Student: What is the target, and where does the binder sit on it?

Tutor: It is a rubredoxin-like domain-containing protein from the Parcubacteria group, and the sequence may cover just one domain. The site is a surface of loops and short helices, where nonpolar side chains lie among polar and charged ones. The structures and all verdicts on binding here come from computation, not from experiments.

Student: The target sequence is MHKDYLDHISGNKCGTCGGDAPNWKCPKCGGVSDIFDPSHRQKCRFGAKYQAQCQKCGEAEEKCICEPVS

The starting minibinder, 94 residues long, is PLSPEVKRQIKEIIKQFLKEKNIDVDDSVNRIISAIQDGVQNGKSSDEIAVAVLSLLQEIVQAKLGGKSLDEEDEDDIRNLVRSIRRLIDRDLS

Predicted starting complex, target first:
Amino acid sequence: MHKDYLDHISGNKCGTCGGDAPNWKCPKCGGVSDIFDPSHRQKCRFGAKYQAQCQKCGEAEEKCICEPVS
Amino acid sequence: PLSPEVKRQIKEIIKQFLKEKNIDVDDSVNRIISAIQDGVQNGKSSDEIAVAVLSLLQEIVQAKLGGKSLDEEDEDDIRNLVRSIRRLIDRDLS
């Protein structure tokens, strides 16, 4: 229960490895931001959305290659 | 209370989210900002405020969908928006 919403809200974590992900990165255009900008999808030439940026590897969470924290 | 700059940043990202979902911006933004300000005034933590904002965003989007369940994309967008808002509040509250 508490992992379903507290993990998603109480801290910025990478969805792949679970590590810290304080910023956002577009997996297609490579743009980075310290604030989640919902309008990026319309500005991005690929139509992609910001994802959590893994602090360890620097990649958007879908591209993260870090060993999962479990 | 929230600093004017943090309040402006929160308003802007909520406005952009609502525009993406074709939801009326003014009333919904005001509801969410009021909930955040009330939480701060009543001494709630950034986490507690974020939970309230999450509930409001889910309600607003569900109303647009006519009461249907949110899809995975909408839930993901809401989660990311709430995470950013919580972080902005946390910075301001220290």
């Amino acid at each position: 229960m508490h992992k379903d919403y507290l993990d998603h809200i109480s801290g910025n974590k990478c969805g792949t490895c679970g590590g810290d992900a304080p910023n956002w990165k577009c997996p297609k255009c490579g743009g980075v931001s310290d604030i989640f900008d919902p309008s990026h999808r319309q500005k991005c030439r690929f139509g992609a959305k910001y994802q959590a940026q893994c602090q360890k590897c620097g990649e958007a969470e879908e591209k993260c290659i870090c060993e999962p924290v479990s | 209370p929230l600093s004017p700059e943090v309040k402006r940043q929160i308003k802007e990202i909520i406005k952009q989210f609502l525009k993406e979902k074709n939801i009326d911006v003014d009333d919904s933004v005001n509801r969410i900002i009021s909930a955040i300000q009330d939480g701060v005034q009543n001494g709630k933590s950034s986490d507690e405020i974020a939970v309230a904002v999450l509930s409001l965003l889910q309600e607003i989007v569900q109303a647009k969908l006519g009461g249907k369940s949110l899809d995975e994309e909408d839930e993901d967008d809401i989660r990311n928006l709430v995470r950013s808002i919580r972080r902005l509040i946390d910075r301001d509250l220290s």

How do they meet?

Tutor: Through the binder's first and fourth helices. Helix 1 lies against target I35, P38 and S39. Helix 4 runs past target H8, N12 and F36, with salt bridges to D34, R41 and K49.

Student: The first step is F17L/D76R. What happens?

Tutor: The predicted effect is positive, and both mutations are carried forward. In helix 1, leucine keeps the contact phenylalanine had with target P38, while position 76 in helix 4 has no lasting contact before or after. Binder L81 now reaches P38 too, and binder S84 stops resting against target F36. The smaller leucine may let the helices settle differently, but neither mutation can be credited alone.

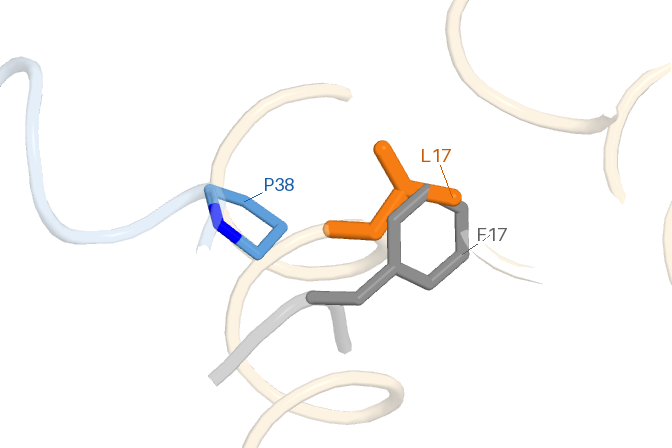
F17L beside target P38, with the old side chain in gray, the new one in orange and target residues in blue. Only one of the repeated predictions is pictured each time, with dashes for its possible hydrogen bonds; only those that persist from model to model count as bonds in the text.

Student: What about R83I, in helix 4?

Tutor: Predicted affinity is much higher, so this becomes the best design so far. Arginine hydrogen-bonded to target N12 and the backbone of H8, and lay against I9 and N12. Isoleucine gives up the hydrogen bonds, keeps the packing and adds target W24. Binder V51 also meets target L6. I infer that this spot suits a compact nonpolar group better than a long charged one, which is costly to take out of water.

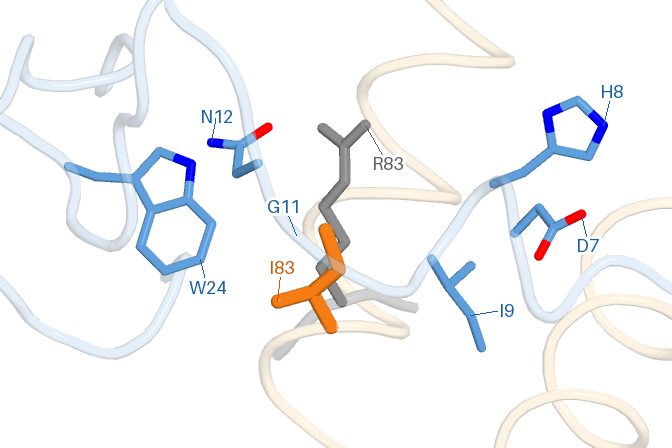
R83I among target H8, I9, N12 and W24.

Student: And V51I, in helix 3?

Tutor: The predicted effect is neutral, so valine stays. Valine touched target L6, and isoleucine extends that to M1 and Y5. The target's N-terminal end may be too peripheral for the added contact to matter.

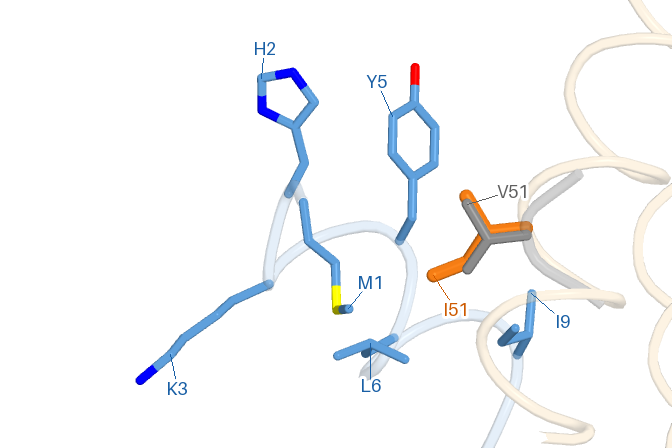
V51I near target M1, Y5 and L6.

Student: How does L81F fare?

Tutor: It is expected to hurt, and is dropped. Leucine in helix 4 sat against target P38, whereas phenylalanine only grazes F36. Binder L17 loses P38 as well. The rigid ring probably fits poorly where both leucines gather around the proline.

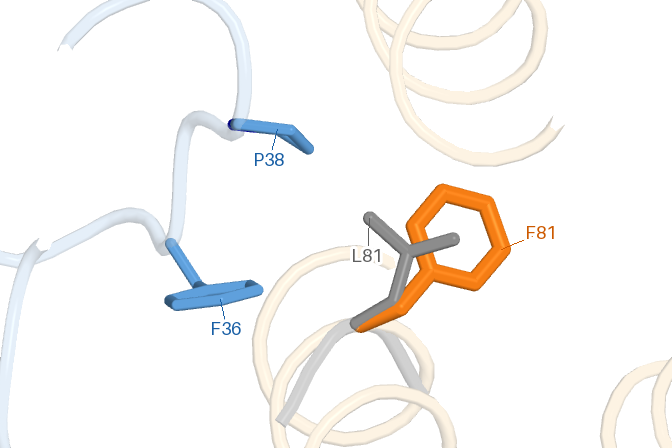
L81F with target F36 and P38.

Student: What does E73P do?

Tutor: Predicted affinity is essentially unchanged, and glutamate is retained. Its salt bridge from helix 4 to target K49 disappears, and proline makes no contact in its place. That bridge seems dispensable, perhaps because binder D77 also pairs with K49.

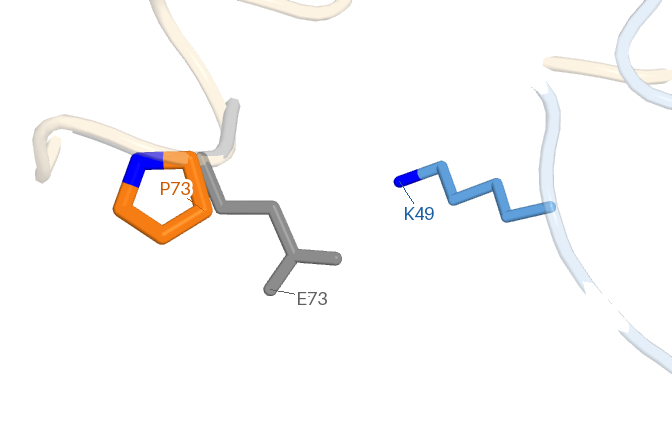
E73P and target K49.

Student: Next comes S55I/R86K.

Tutor: The pair is computed to make no real difference and is not kept. In helix 3, serine only brushed target K3, while isoleucine lies against Y5. In helix 4, lysine loses arginine's hydrogen bond to the backbone of target S10. A gain and a loss may cancel, or both may be minor.

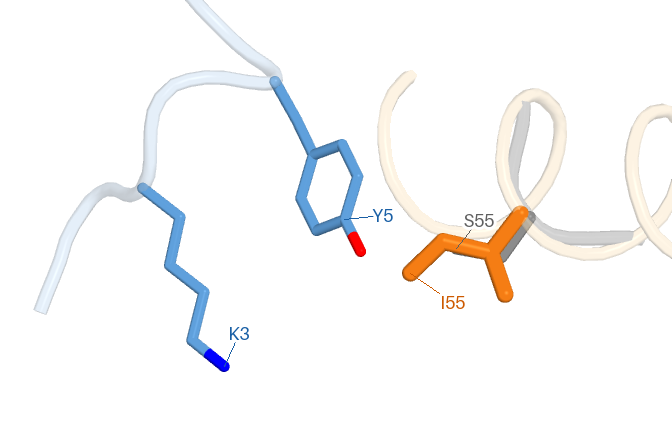
S55I near target K3 and Y5.

Student: What about Q58N?

Tutor: By the model, the design is about as likely to bind as before, so glutamine remains. Neither amide at this helix 3 position holds a contact with the target, which fits the lack of effect.

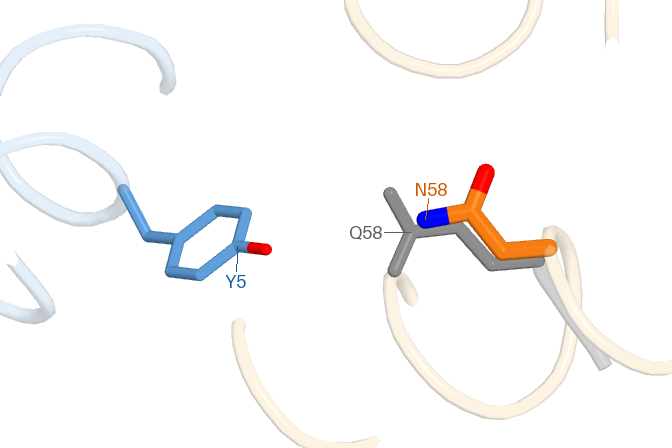
Q58N with target Y5.

Student: And I13W/L88W?

Tutor: This is computed to be unfavorable, and both are discarded. In helix 1, tryptophan touches target I35 and P38, as isoleucine did. In helix 4, the other tryptophan takes over leucine's contact with I35. Binder S84 gains packing with target F36, but binder R87 loses its hydrogen bond to target N23. Two bulky rings may crowd I35, though I can't say which is responsible.

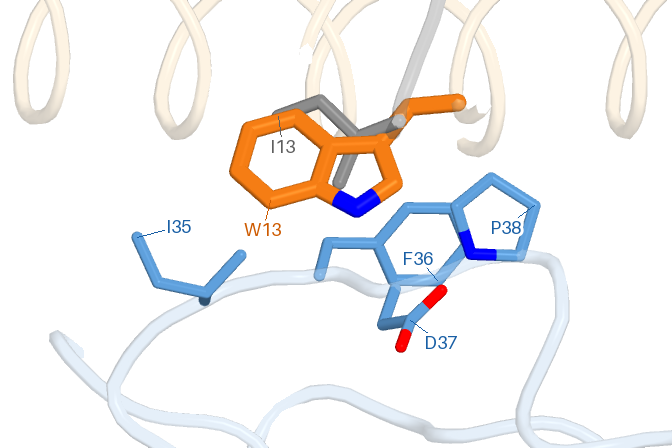
I13W beside target I35 and P38.

Student: What comes of N80T/L88Y?

Tutor: The design is far less likely to bind, by the model, so neither is adopted. Binder N80, in helix 4, had rested against target W24 and F36, and L88 against I35. The variant has no reliably predicted placement on the target, so there are no new contacts to interpret, and either mutation could be the cause.

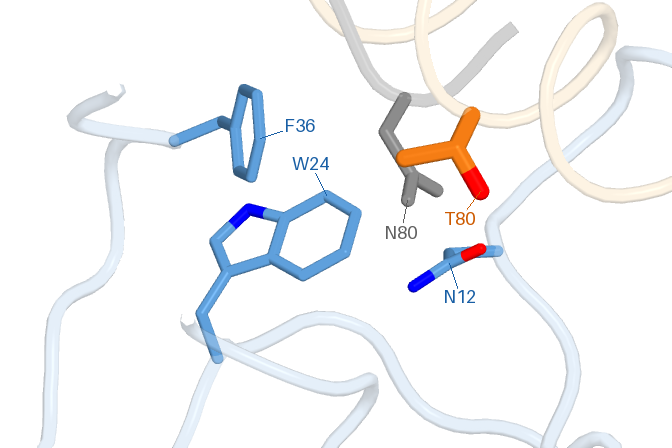
N80T with target N12, W24 and F36.

Student: How about E20A/D77A?

Tutor: The predicted effect is negative, and both acids stay. Binder E20 in helix 1 paired with target R41, and D77 in helix 4 with K49. A20 touches nothing consistently and A77 just skims target F36, although binder N80 gains a hydrogen bond to target N12. Losing charge pairing is a plausible cause, without telling us which acid matters more.

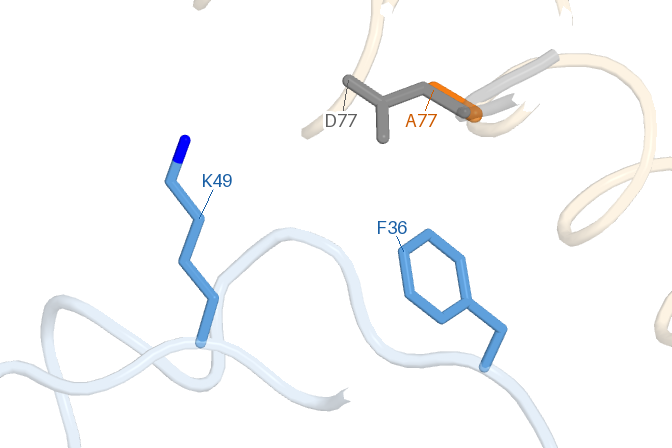
D77A near target F36 and K49.

Student: What does L88A do on its own?

Tutor: Predicted affinity is much lower, so leucine is retained. Alanine is too short to reach target I35. The binder also loses the hydrogen bond from R87 to target N23 and the salt bridge from R91 to target D34. Leucine's nonpolar contact seems to hold this end of helix 4 where those arginines can work.

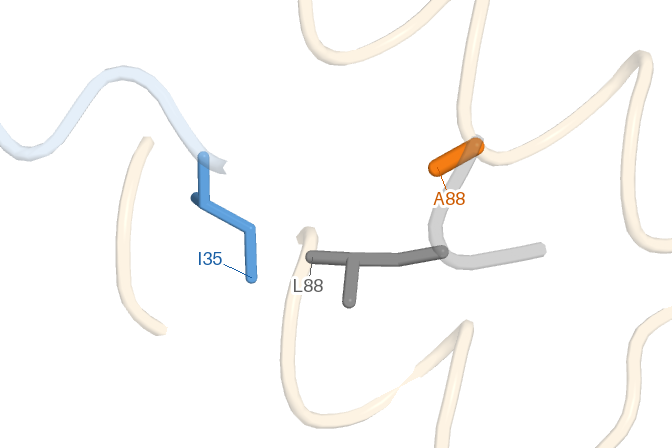
L88A opposite target I35.

Student: And R76I?

Tutor: It is expected to hurt, and arginine stays. In this comparison, binder R76 forms a salt bridge with target E61, while isoleucine finds no partner. Binder R86 gains a hydrogen bond to the backbone of target I9, apparently too little to compensate. The position seems to need reach and positive charge.

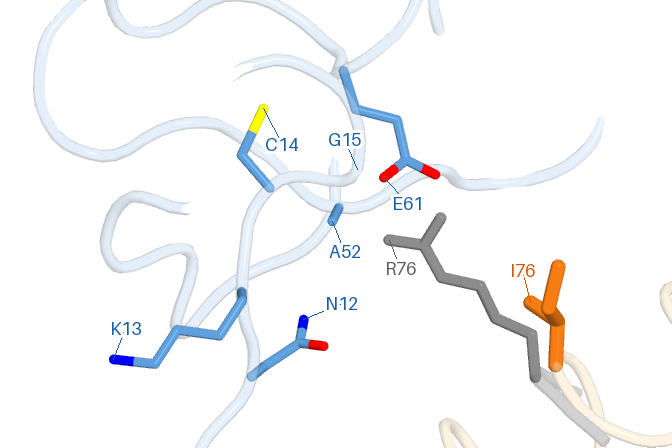
R76I with target K13, A52 and E61.

Student: Then L54F/R86P?

Tutor: The combination is computed to be unfavorable and is set aside. In helix 3, phenylalanine touches target Y5 just as leucine did. Proline removes arginine's hydrogen bond to the backbone of target S10. Binder R87 and R91 now lean on target I35, while L81 leaves target P38. Proline within helix 4 could distort it, but that mutation isn't tested separately.

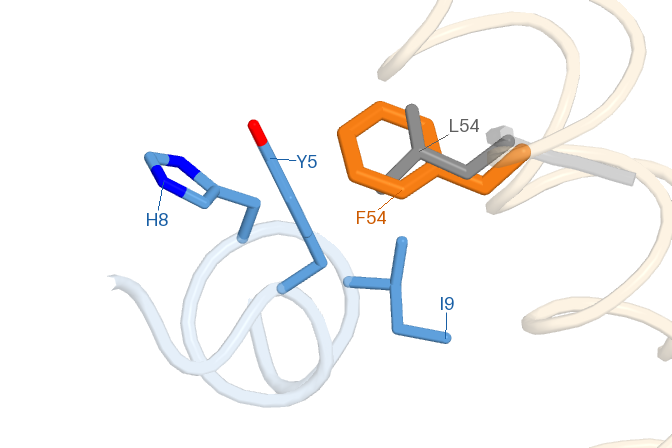
L54F near target Y5, H8 and I9.

Student: What about N80Q?

Tutor: It is expected to help, giving a new best design so far. Asparagine lay against target W24 and F36. Glutamine keeps those contacts, also rests against N12, and hydrogen-bonds to N12 and W24. Binder L81 gains target F36, while V51 lets go of target L6. The extra methylene probably brings the amide within reach of polar partners.

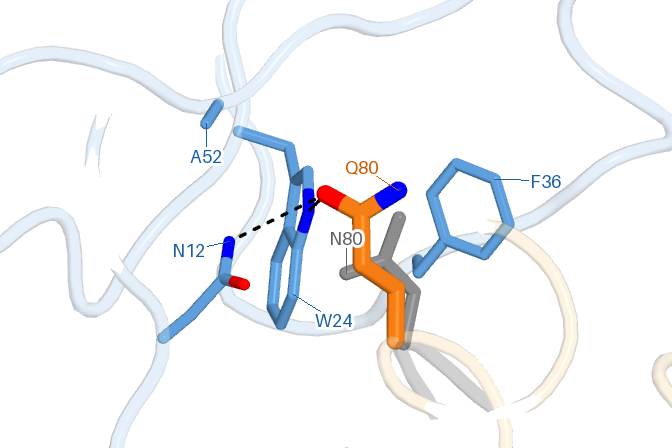
N80Q among target N12, W24 and F36.

Student: How does Q16H/R76F turn out?

Tutor: The predicted effect is strongly negative, so neither is kept. Histidine in helix 1 preserves glutamine's contacts with target P38 and S39. Phenylalanine loses arginine's salt bridge to target E61 and its hydrogen bond to the K13 backbone, and only skims F36, Y50, A52 and E61. Binder I83 picks up target W24, while L81 loses F36. The earlier R76I result makes position 76 the likelier cause, though histidine may contribute.

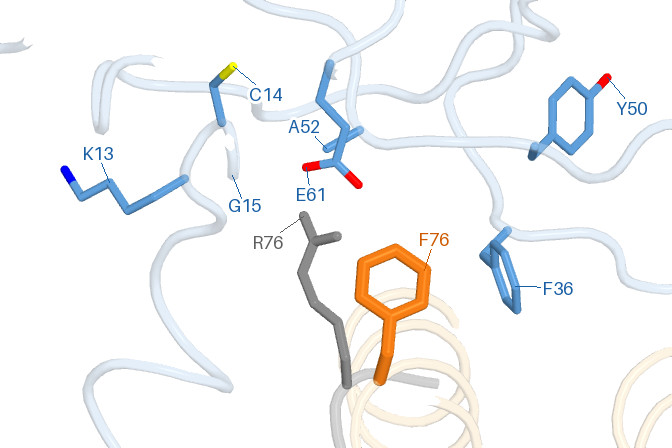
R76F near target K13, F36, Y50, A52 and E61.

Student: What if I83R restores the original residue?

Tutor: By the model, that design is much less likely to bind, and isoleucine remains. Both residues touch target I9 and N12, and arginine adds hydrogen bonds to N12 and the backbones of H8 and G11. However, binder Q80 loses its own hydrogen bond to N12. Competition may play a part, but isoleucine was preferred before Q80 was present, so nonpolar fit is the more general inference.

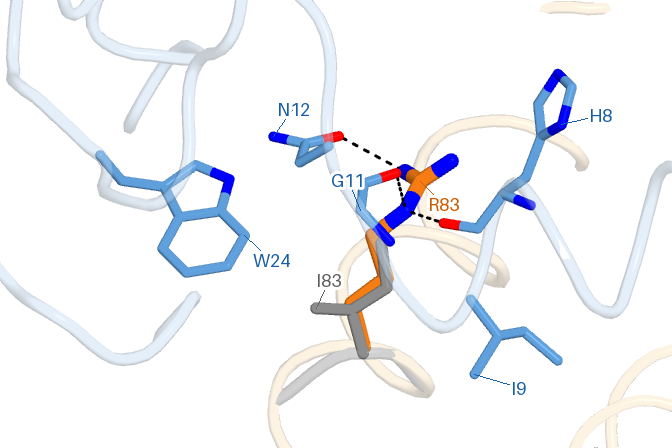
I83R among target H8, I9, G11 and N12.

Student: And I13F?

Tutor: Predicted affinity stays about level, and the mutation is not carried forward. Isoleucine here contacts target D37 and P38, and phenylalanine adds I35. Binder V51 and L54 gain contacts with target Y5, L6 and H8, while L81 loses F36. The ring seems tolerated without offering an advantage.

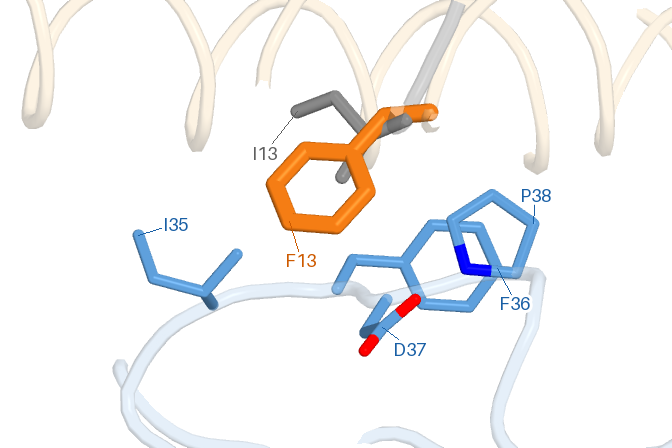
I13F beside target I35, D37 and P38.

Student: Which design is best overall?

Tutor: The one carrying F17L/D76R/N80Q/R83I. Its predicted affinity is much higher than the start's, and its interface is modelled with confidence.

Its sequence is PLSPEVKRQIKEIIKQLLKEKNIDVDDSVNRIISAIQDGVQNGKSSDEIAVAVLSLLQEIVQAKLGGKSLDEEDERDIRQLVISIRRLIDRDLS

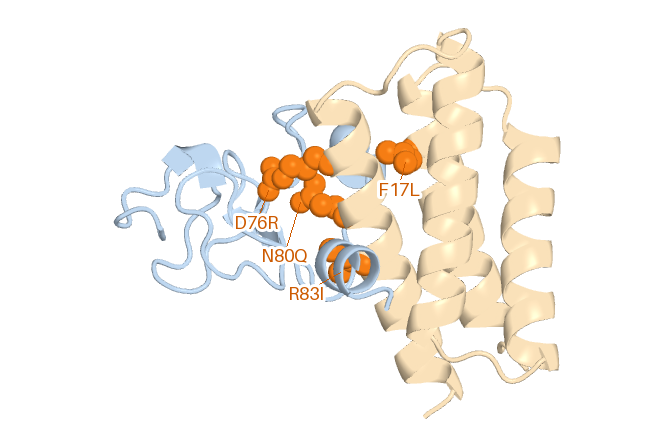
The final complex, with the target in pale blue, the binder in pale orange and side chains that differ from the start as orange spheres.

Student: So what does this target want from a binder?

Tutor: The predictions favor an interface carried by helix 4, with well-fitted aliphatic side chains: binder I83 against target I9 and N12, L81 against F36 and P38, and L88 against I35. From helix 1, binder I13, Q16 and L17 gather around target P38.

They also favor polar groups long enough to reach a partner: binder Q80 for target N12 and W24, and R76 for E61 and the K13 backbone. Binder R87 and R91 engage the region around target D34, though neither was mutated. The acids at binder 20 and 77 are best not removed together.

They disfavor arginine at binder 83, phenylalanine at 81, alanine at 88 and nonpolar replacements at 76. Large aromatics at 88 and proline at 86 are suspect, but appeared only alongside other mutations. Extra contact from helix 3 brings no predicted gain, so fit at the central patch appears to matter more than touching more of the target.